Interviewer: What is the target, and where does the binder sit?

Designer: It is an antibiotic biosynthesis monooxygenase from Eubacteriales. A 75-residue minibinder covers a largely hydrophobic sheet face and pairs with a strand beside a helix. Every structure here is predicted and every outcome reflects a computed interface score, so nothing is measured.

Interviewer: The target sequence is: MCGRGILFNVNENIVKCGLESSYIRFVRDLNRYLLAKYPNFYLGLQLYRDRSIPNVFHVIAAYRDVPGIYAVAPIISKRIGDIYESVWGNSVQRTSIVSFLNSKKINL

The starting binder is: MSEKERLIKVLEIFIKILSGDLEFIKTGSGIDKNIFLAEFFNALNGFSVSSSSFSSEEYAKKIIEALEKLIKKLE

Computed backbone of the complex, before any changes:
Amino acid sequence: MCGRGILFNVNENIVKCGLESSYIRFVRDLNRYLLAKYPNFYLGLQLYRDRSIPNVFHVIAAYRDVPGIYAVAPIISKRIGDIYESVWGNSVQRTSIVSFLNSKKINL
Amino acid sequence: MSEKERLIKVLEIFIKILSGDLEFIKTGSGIDKNIFLAEFFNALNGFSVSSSSFSSEEYAKKIIEALEKLIKKLE
Repeated sequence: MCGRGILFNVNENIVKCGLESSYIRFVRDLNRYLLAKYPNFYLGLQLYRDRSIPNVFHVIAAYRDVPGIYAVAPIISKRIGDIYESVWGNSVQRTSIVSFLNSKKINL
Repeated sequence: MSEKERLIKVLEIFIKILSGDLEFIKTGSGIDKNIFLAEFFNALNGFSVSSSSFSSEEYAKKIIEALEKLIKKLE
């Protein structure tokens, strides 16, 4: 608990209308894949859907702030980006809001 | 987009989560929702709160008020 934090990535994902259910299934598969592939670094994600604009989603991913995370993070980020491009292309528009928001090192 | 603008957007997202304006969609295994939110809030605010702080509507309203004050300080 002391001396270790969690790193958060926050993305806004705009999904082409009509593809929302497929996108939710994809995110579940993606979460399972990342938990299996990067168990020492990836802690999971939370998915939120905007009730007012139902094709807008927010994805909040958590990573362990452990030795090696800053060397691995670009690799994981590229892998995720490649998966999104391959599966969705322009059907999902991803915007990074914050990368690596550290639970123990933030000054507001 | 500036660092300050990005932080404001993140705070607004968190407020929407707490107010129920965003629907949580279960994605399988991972950190408990309330533990995740506690760690995320602590990352934004620099304070330590427990996961039980997110189990009550009354506590959620107090956290929203704190986040709104942070947004005003950043603006």

What comes of changing binder threonine 27 to asparagine and glycine 30 to lysine?

Designer: The result is level by the score, so the start remains the running best. Asn27 keeps a hydrogen bond to the backbone of target Leu45 but leaves Arg28, Asn31 and Leu47. Binder Lys30 finds no lasting partner.

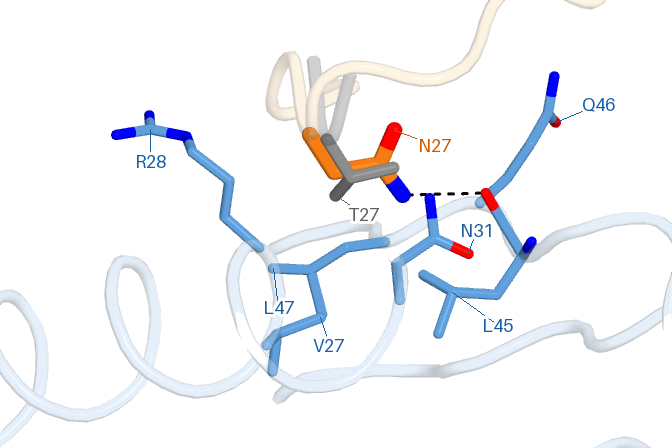
Threonine 27 to asparagine near target Arg28 and Leu45, with the old side chain gray, the new orange and target residues blue. Dashes in these pictures mark polar contacts in a single prediction; the text counts only contacts that most of the models share.

Interviewer: And lysine 26 to phenylalanine with valine 49 to threonine?

Designer: That is superior by the score and becomes the running best. Lys26 offers only a backbone hydrogen bond to target Arg28. Phe26 lies against target Val27, Arg28, Leu45 and Leu47, and pairs backbones with Leu47. The ring plausibly fills the space between helix and strand, while binder Thr49 makes no consistent contact, though the substitutions are not tested apart.

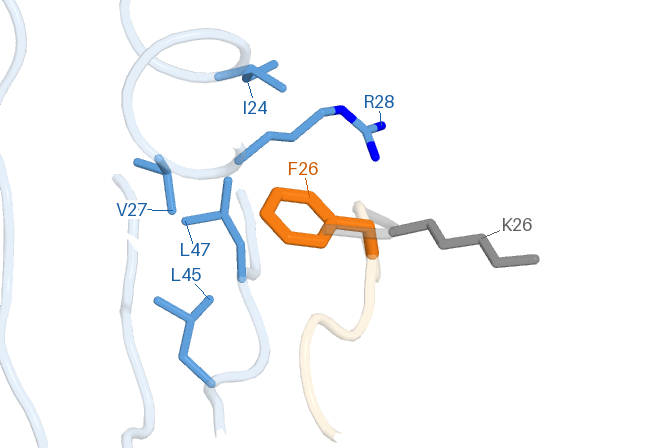
Lysine 26 to phenylalanine, with target Val27, Arg28, Leu45 and Leu47.

Interviewer: What about glycine 20 to alanine and phenylalanine 36 to isoleucine?

Designer: By the score, it is far inferior. Ala20 preserves the backbone bond to target Arg51. Ile36 still meets target Phe8 and Gln46 but no longer reaches Ile60 or Ala62, suggesting that this patch needs size as well as hydrophobicity.

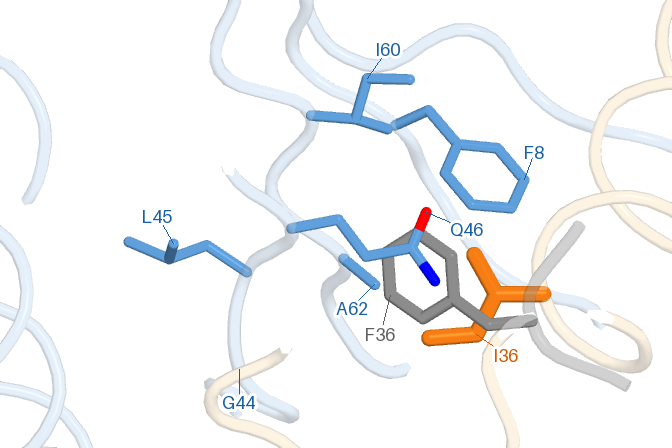
Phenylalanine 36 to isoleucine, with target Phe8, Ile60 and Ala62.

Interviewer: Phenylalanine 24 to histidine, with phenylalanine 26 to glutamine?

Designer: This step is inferior by the score. His24 stays on target Tyr48 and swaps packing against Gln46 for a hydrogen bond. Binder Gln26 gives up the ring's packing and its backbone pairing with target Leu47. New polar contacts apparently fail to compensate.

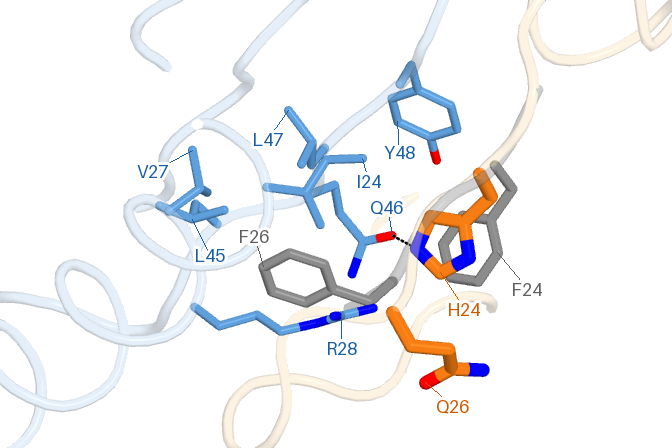
Phenylalanine 24 to histidine and phenylalanine 26 to glutamine, with target Gln46, Leu47 and Tyr48.

Interviewer: How do isoleucine 25 to valine and glycine 28 to tyrosine fare?

Designer: They are far inferior by the score. Val25 retains the same partners. Tyr28 reaches target Arg32 and Leu35 but loses glycine's backbone pairing with Leu45. The loop may need glycine's flexibility, although the smaller valine could also contribute.

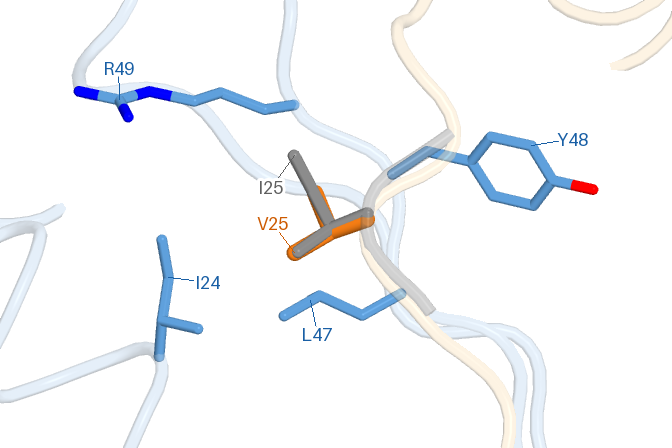
Isoleucine 25 to valine, with target Ile24, Leu47, Tyr48 and Arg49.

Interviewer: And valine 10 to alanine with glycine 30 to lysine?

Designer: The pair is superior by the score, and both join the running best. Binder Ala10 keeps target Val98 and lets go of Ile97, while Lys30, like the glycine, only grazes target Leu43. These contacts do not explain the gain.

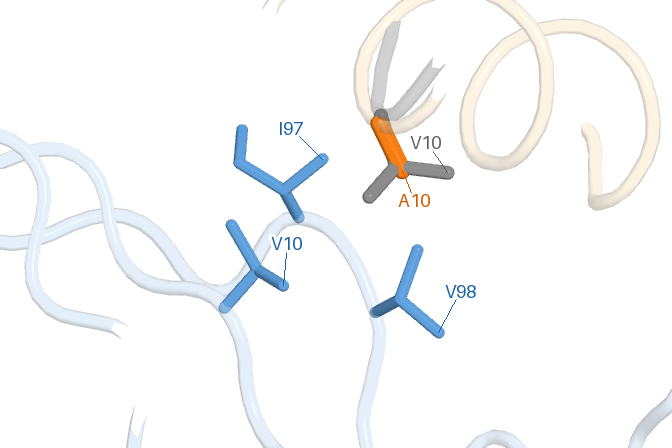
Binder valine 10 to alanine, with target Ile97 and Val98.

Interviewer: Arginine 6 to valine and phenylalanine 40 to methionine?

Designer: That proves inferior by the score. Val6 touches target Val98 but cannot replace arginine's hydrogen bonds to the backbone of Ser96 and Ile97. Binder Met40 holds target Phe8 and Ile60 but loses target Val10. Either loss could matter.

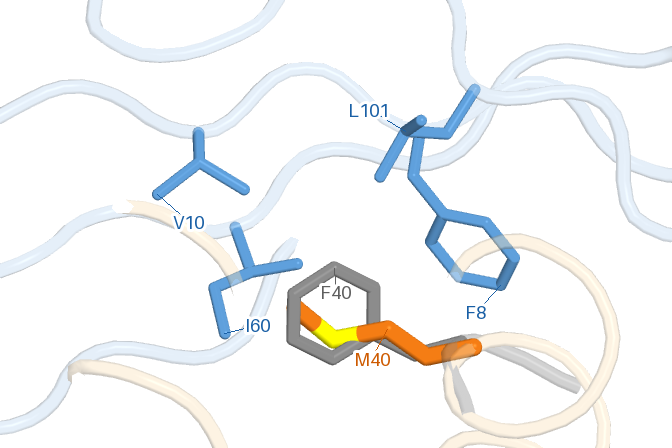
Phenylalanine 40 to methionine, with target Phe8, Val10 and Ile60.

Interviewer: What follows from phenylalanine 24 to leucine and phenylalanine 26 to glutamate?

Designer: A design that is inferior by the score. Leu24 keeps target Gln46 and Tyr48. Glu26 forms a salt bridge with target Arg28 but loses Val27 and Leu45, so a matching charge seems a poor trade for hydrophobic cover.

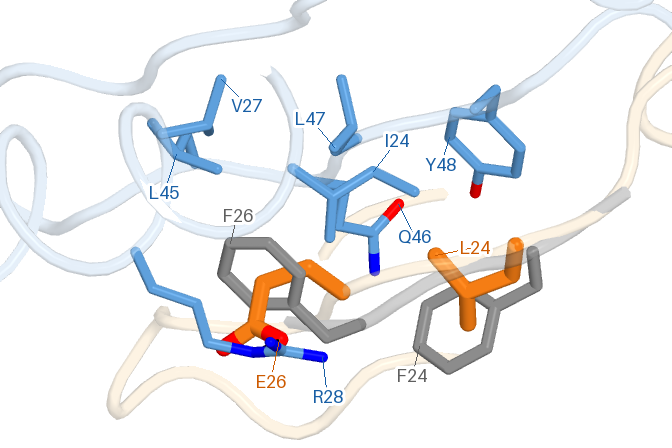
Phenylalanine 24 to leucine and phenylalanine 26 to glutamate, with target Arg28, Leu47 and Tyr48.

Interviewer: Suppose phenylalanine 24 to leucine comes with lysine 9 to arginine?

Designer: Then the score is about even, and neither is kept. Arg9 stays against target Ile97 and adds a salt bridge to Glu12. Binder Leu24 again keeps its partners, which points to Glu26 as the likelier cost in the previous step.

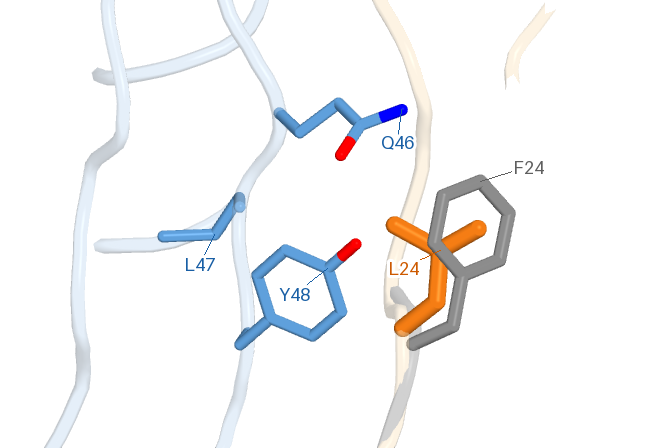
Phenylalanine 24 to leucine, with target Gln46 and Tyr48.

Interviewer: Leucine 7 to isoleucine and leucine 74 to asparagine?

Designer: Essentially unchanged by the score, so the running best stands. Binder residue 7 moves from target Ile106 and Leu108 to Leu101, exchanging hydrophobic neighbours. Residue 74 has no stable target contact in either form.

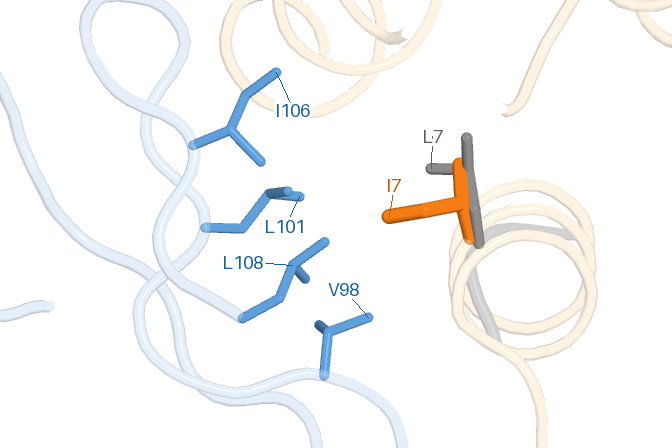
Leucine 7 to isoleucine, with target Leu101, Ile106 and Leu108.

Interviewer: What about glutamate 23 to aspartate with alanine 43 to threonine?

Designer: The combination is inferior by the score. Asp23 keeps backbone pairing with target Arg49, stops packing against it, and gains a salt bridge to Arg51. Binder Thr43 retains target Phe8 but loses Leu101, perhaps because a branched, polar side chain fits poorly.

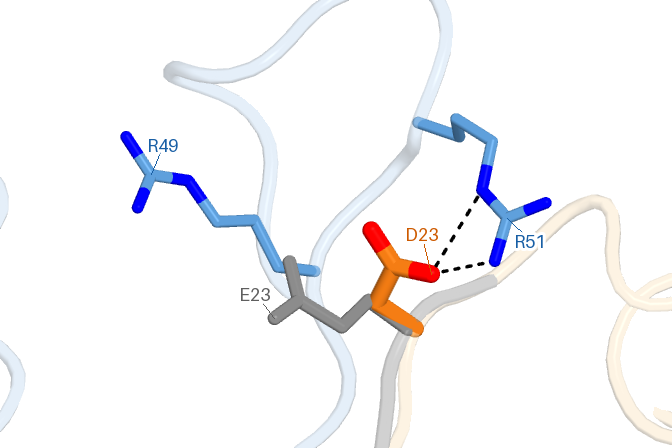
Glutamate 23 to aspartate, with target Arg49 and Arg51.

Interviewer: And glutamate 23 to aspartate with glutamate 39 to leucine?

Designer: By the score it roughly ties, and is not carried forward. Asp23 behaves as before, while Leu39 keeps target Phe8 and drops Ile6. That makes binder Thr43 the stronger suspect in the preceding step.

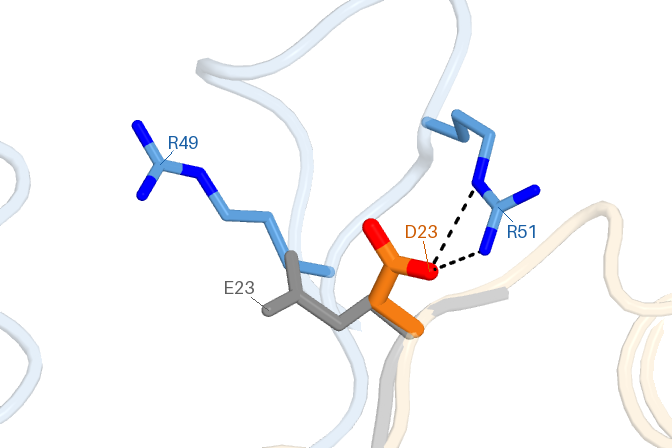
Glutamate 23 to aspartate beside target Arg49 and Arg51.

Interviewer: Phenylalanine 26 to lysine, together with serine 48 to tryptophan?

Designer: That comes out inferior by the score. Lys26 returns to its backbone bond with target Arg28, surrendering the ring's packing, and binder Trp48 has no persistent partner. This supports the case for Phe26.

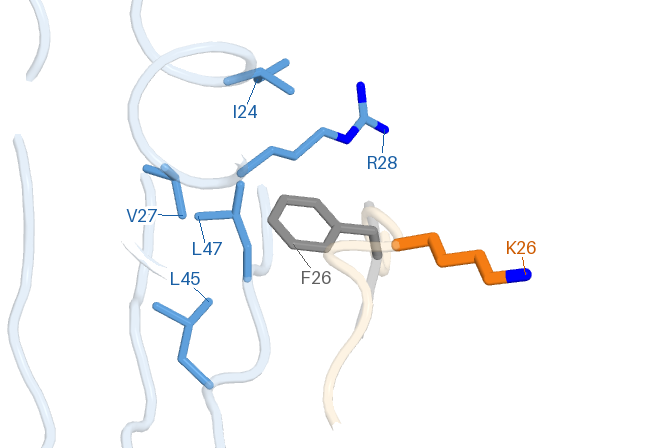
Phenylalanine 26 to lysine, with target Val27, Arg28, Leu45 and Leu47.

Interviewer: How about threonine 27 to asparagine and phenylalanine 36 to glutamine?

Designer: By the score, this is inferior. Asn27 turns a glancing contact with target Gln46 into a hydrogen bond, but binder Gln36 loses target Leu45, Ile60 and Ala62. Since Asn27 appears tolerated in the first step, the missing ring is the likelier cause.

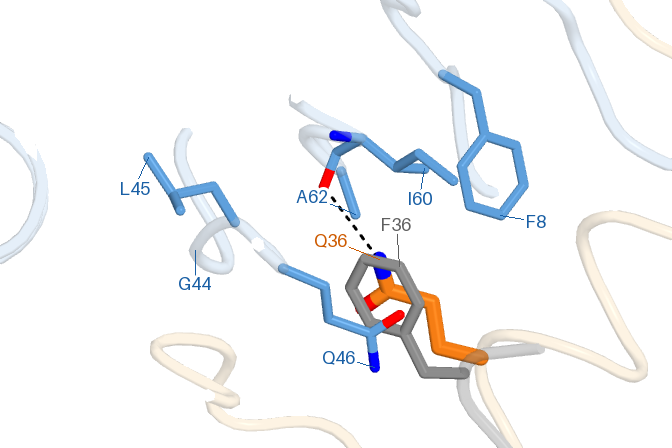
Phenylalanine 36 to glutamine, with target Phe8, Gln46, Ile60 and Ala62.

Interviewer: Aspartate 21 to isoleucine and phenylalanine 24 to isoleucine?

Designer: Far inferior by the score. In the running best, Asp21 pairs backbones with target Arg51, and Phe24 rests on target Gln46 and Tyr48. The variant cannot be placed reliably, so its contacts offer no explanation.

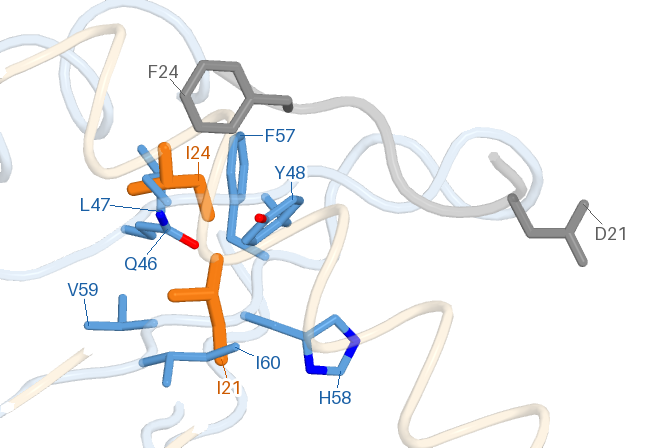
Aspartate 21 to isoleucine and phenylalanine 24 to isoleucine, overlaid on the earlier pose near target Gln46 and Tyr48.

Interviewer: And isoleucine 13 to tyrosine with phenylalanine 40 to glutamine?

Designer: They are inferior by the score, by a wide margin. Tyr13 adds target Val10 and Ile60 to its contacts with His58 and Ile97. Binder Gln40 loses those same Val10 and Ile60 contacts, keeping only target Phe8. A polar amide may suit this patch badly, or tyrosine may crowd it.

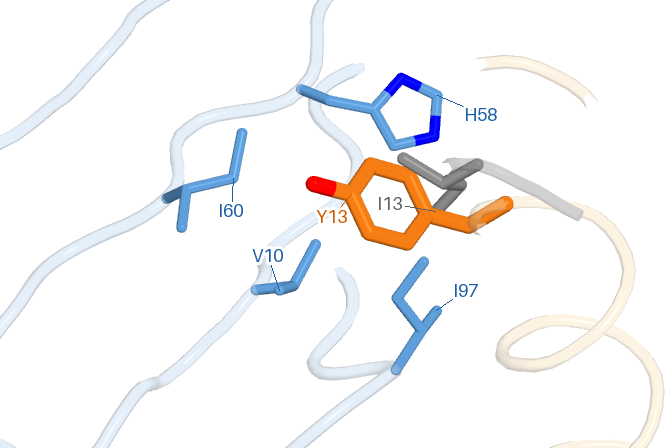
Isoleucine 13 to tyrosine, with target Val10, His58, Ile60 and Ile97.

Interviewer: Which design is best overall?

Designer: The one carrying Ala10, Phe26, Lys30 and Thr49. It is far superior to the start by the score, with a confidently predicted interface.

Its sequence is: MSEKERLIKALEIFIKILSGDLEFIFTGSKIDKNIFLAEFFNALNGFSTSSSSFSSEEYAKKIIEALEKLIKKLE

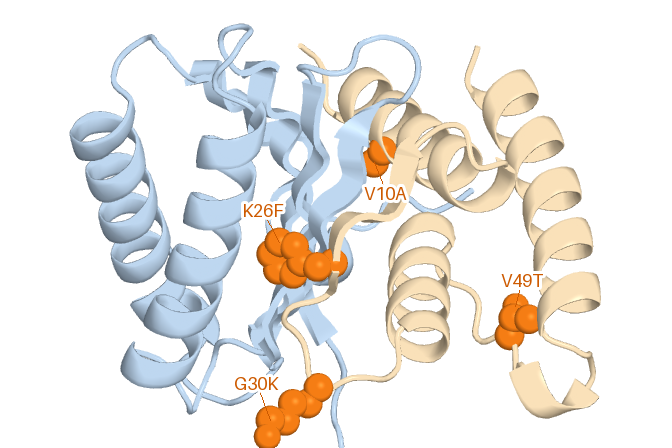
The final complex, with the target pale blue, the binder pale orange and substituted side chains as orange spheres.

Interviewer: What does this target want from a binder?

Designer: The predictions favor backbone pairing from binder residues 21 to 28 along target Leu45, Leu47, Arg49 and Arg51, with an aromatic ring at binder position 26. On the sheet face, they favor binder Phe36 and Phe40 over target Phe8 and Ile60, small alanines at binder positions 10 and 43, and Arg6 bonding to the target backbone. Binder position 24 seems to accept phenylalanine or leucine.

Because substitutions come in pairs, these preferences are inferences. They argue against replacing the rings at binder positions 26, 36 and 40 with smaller or polar groups, adding bulk at Gly28, or giving up hydrophobic packing for a salt bridge.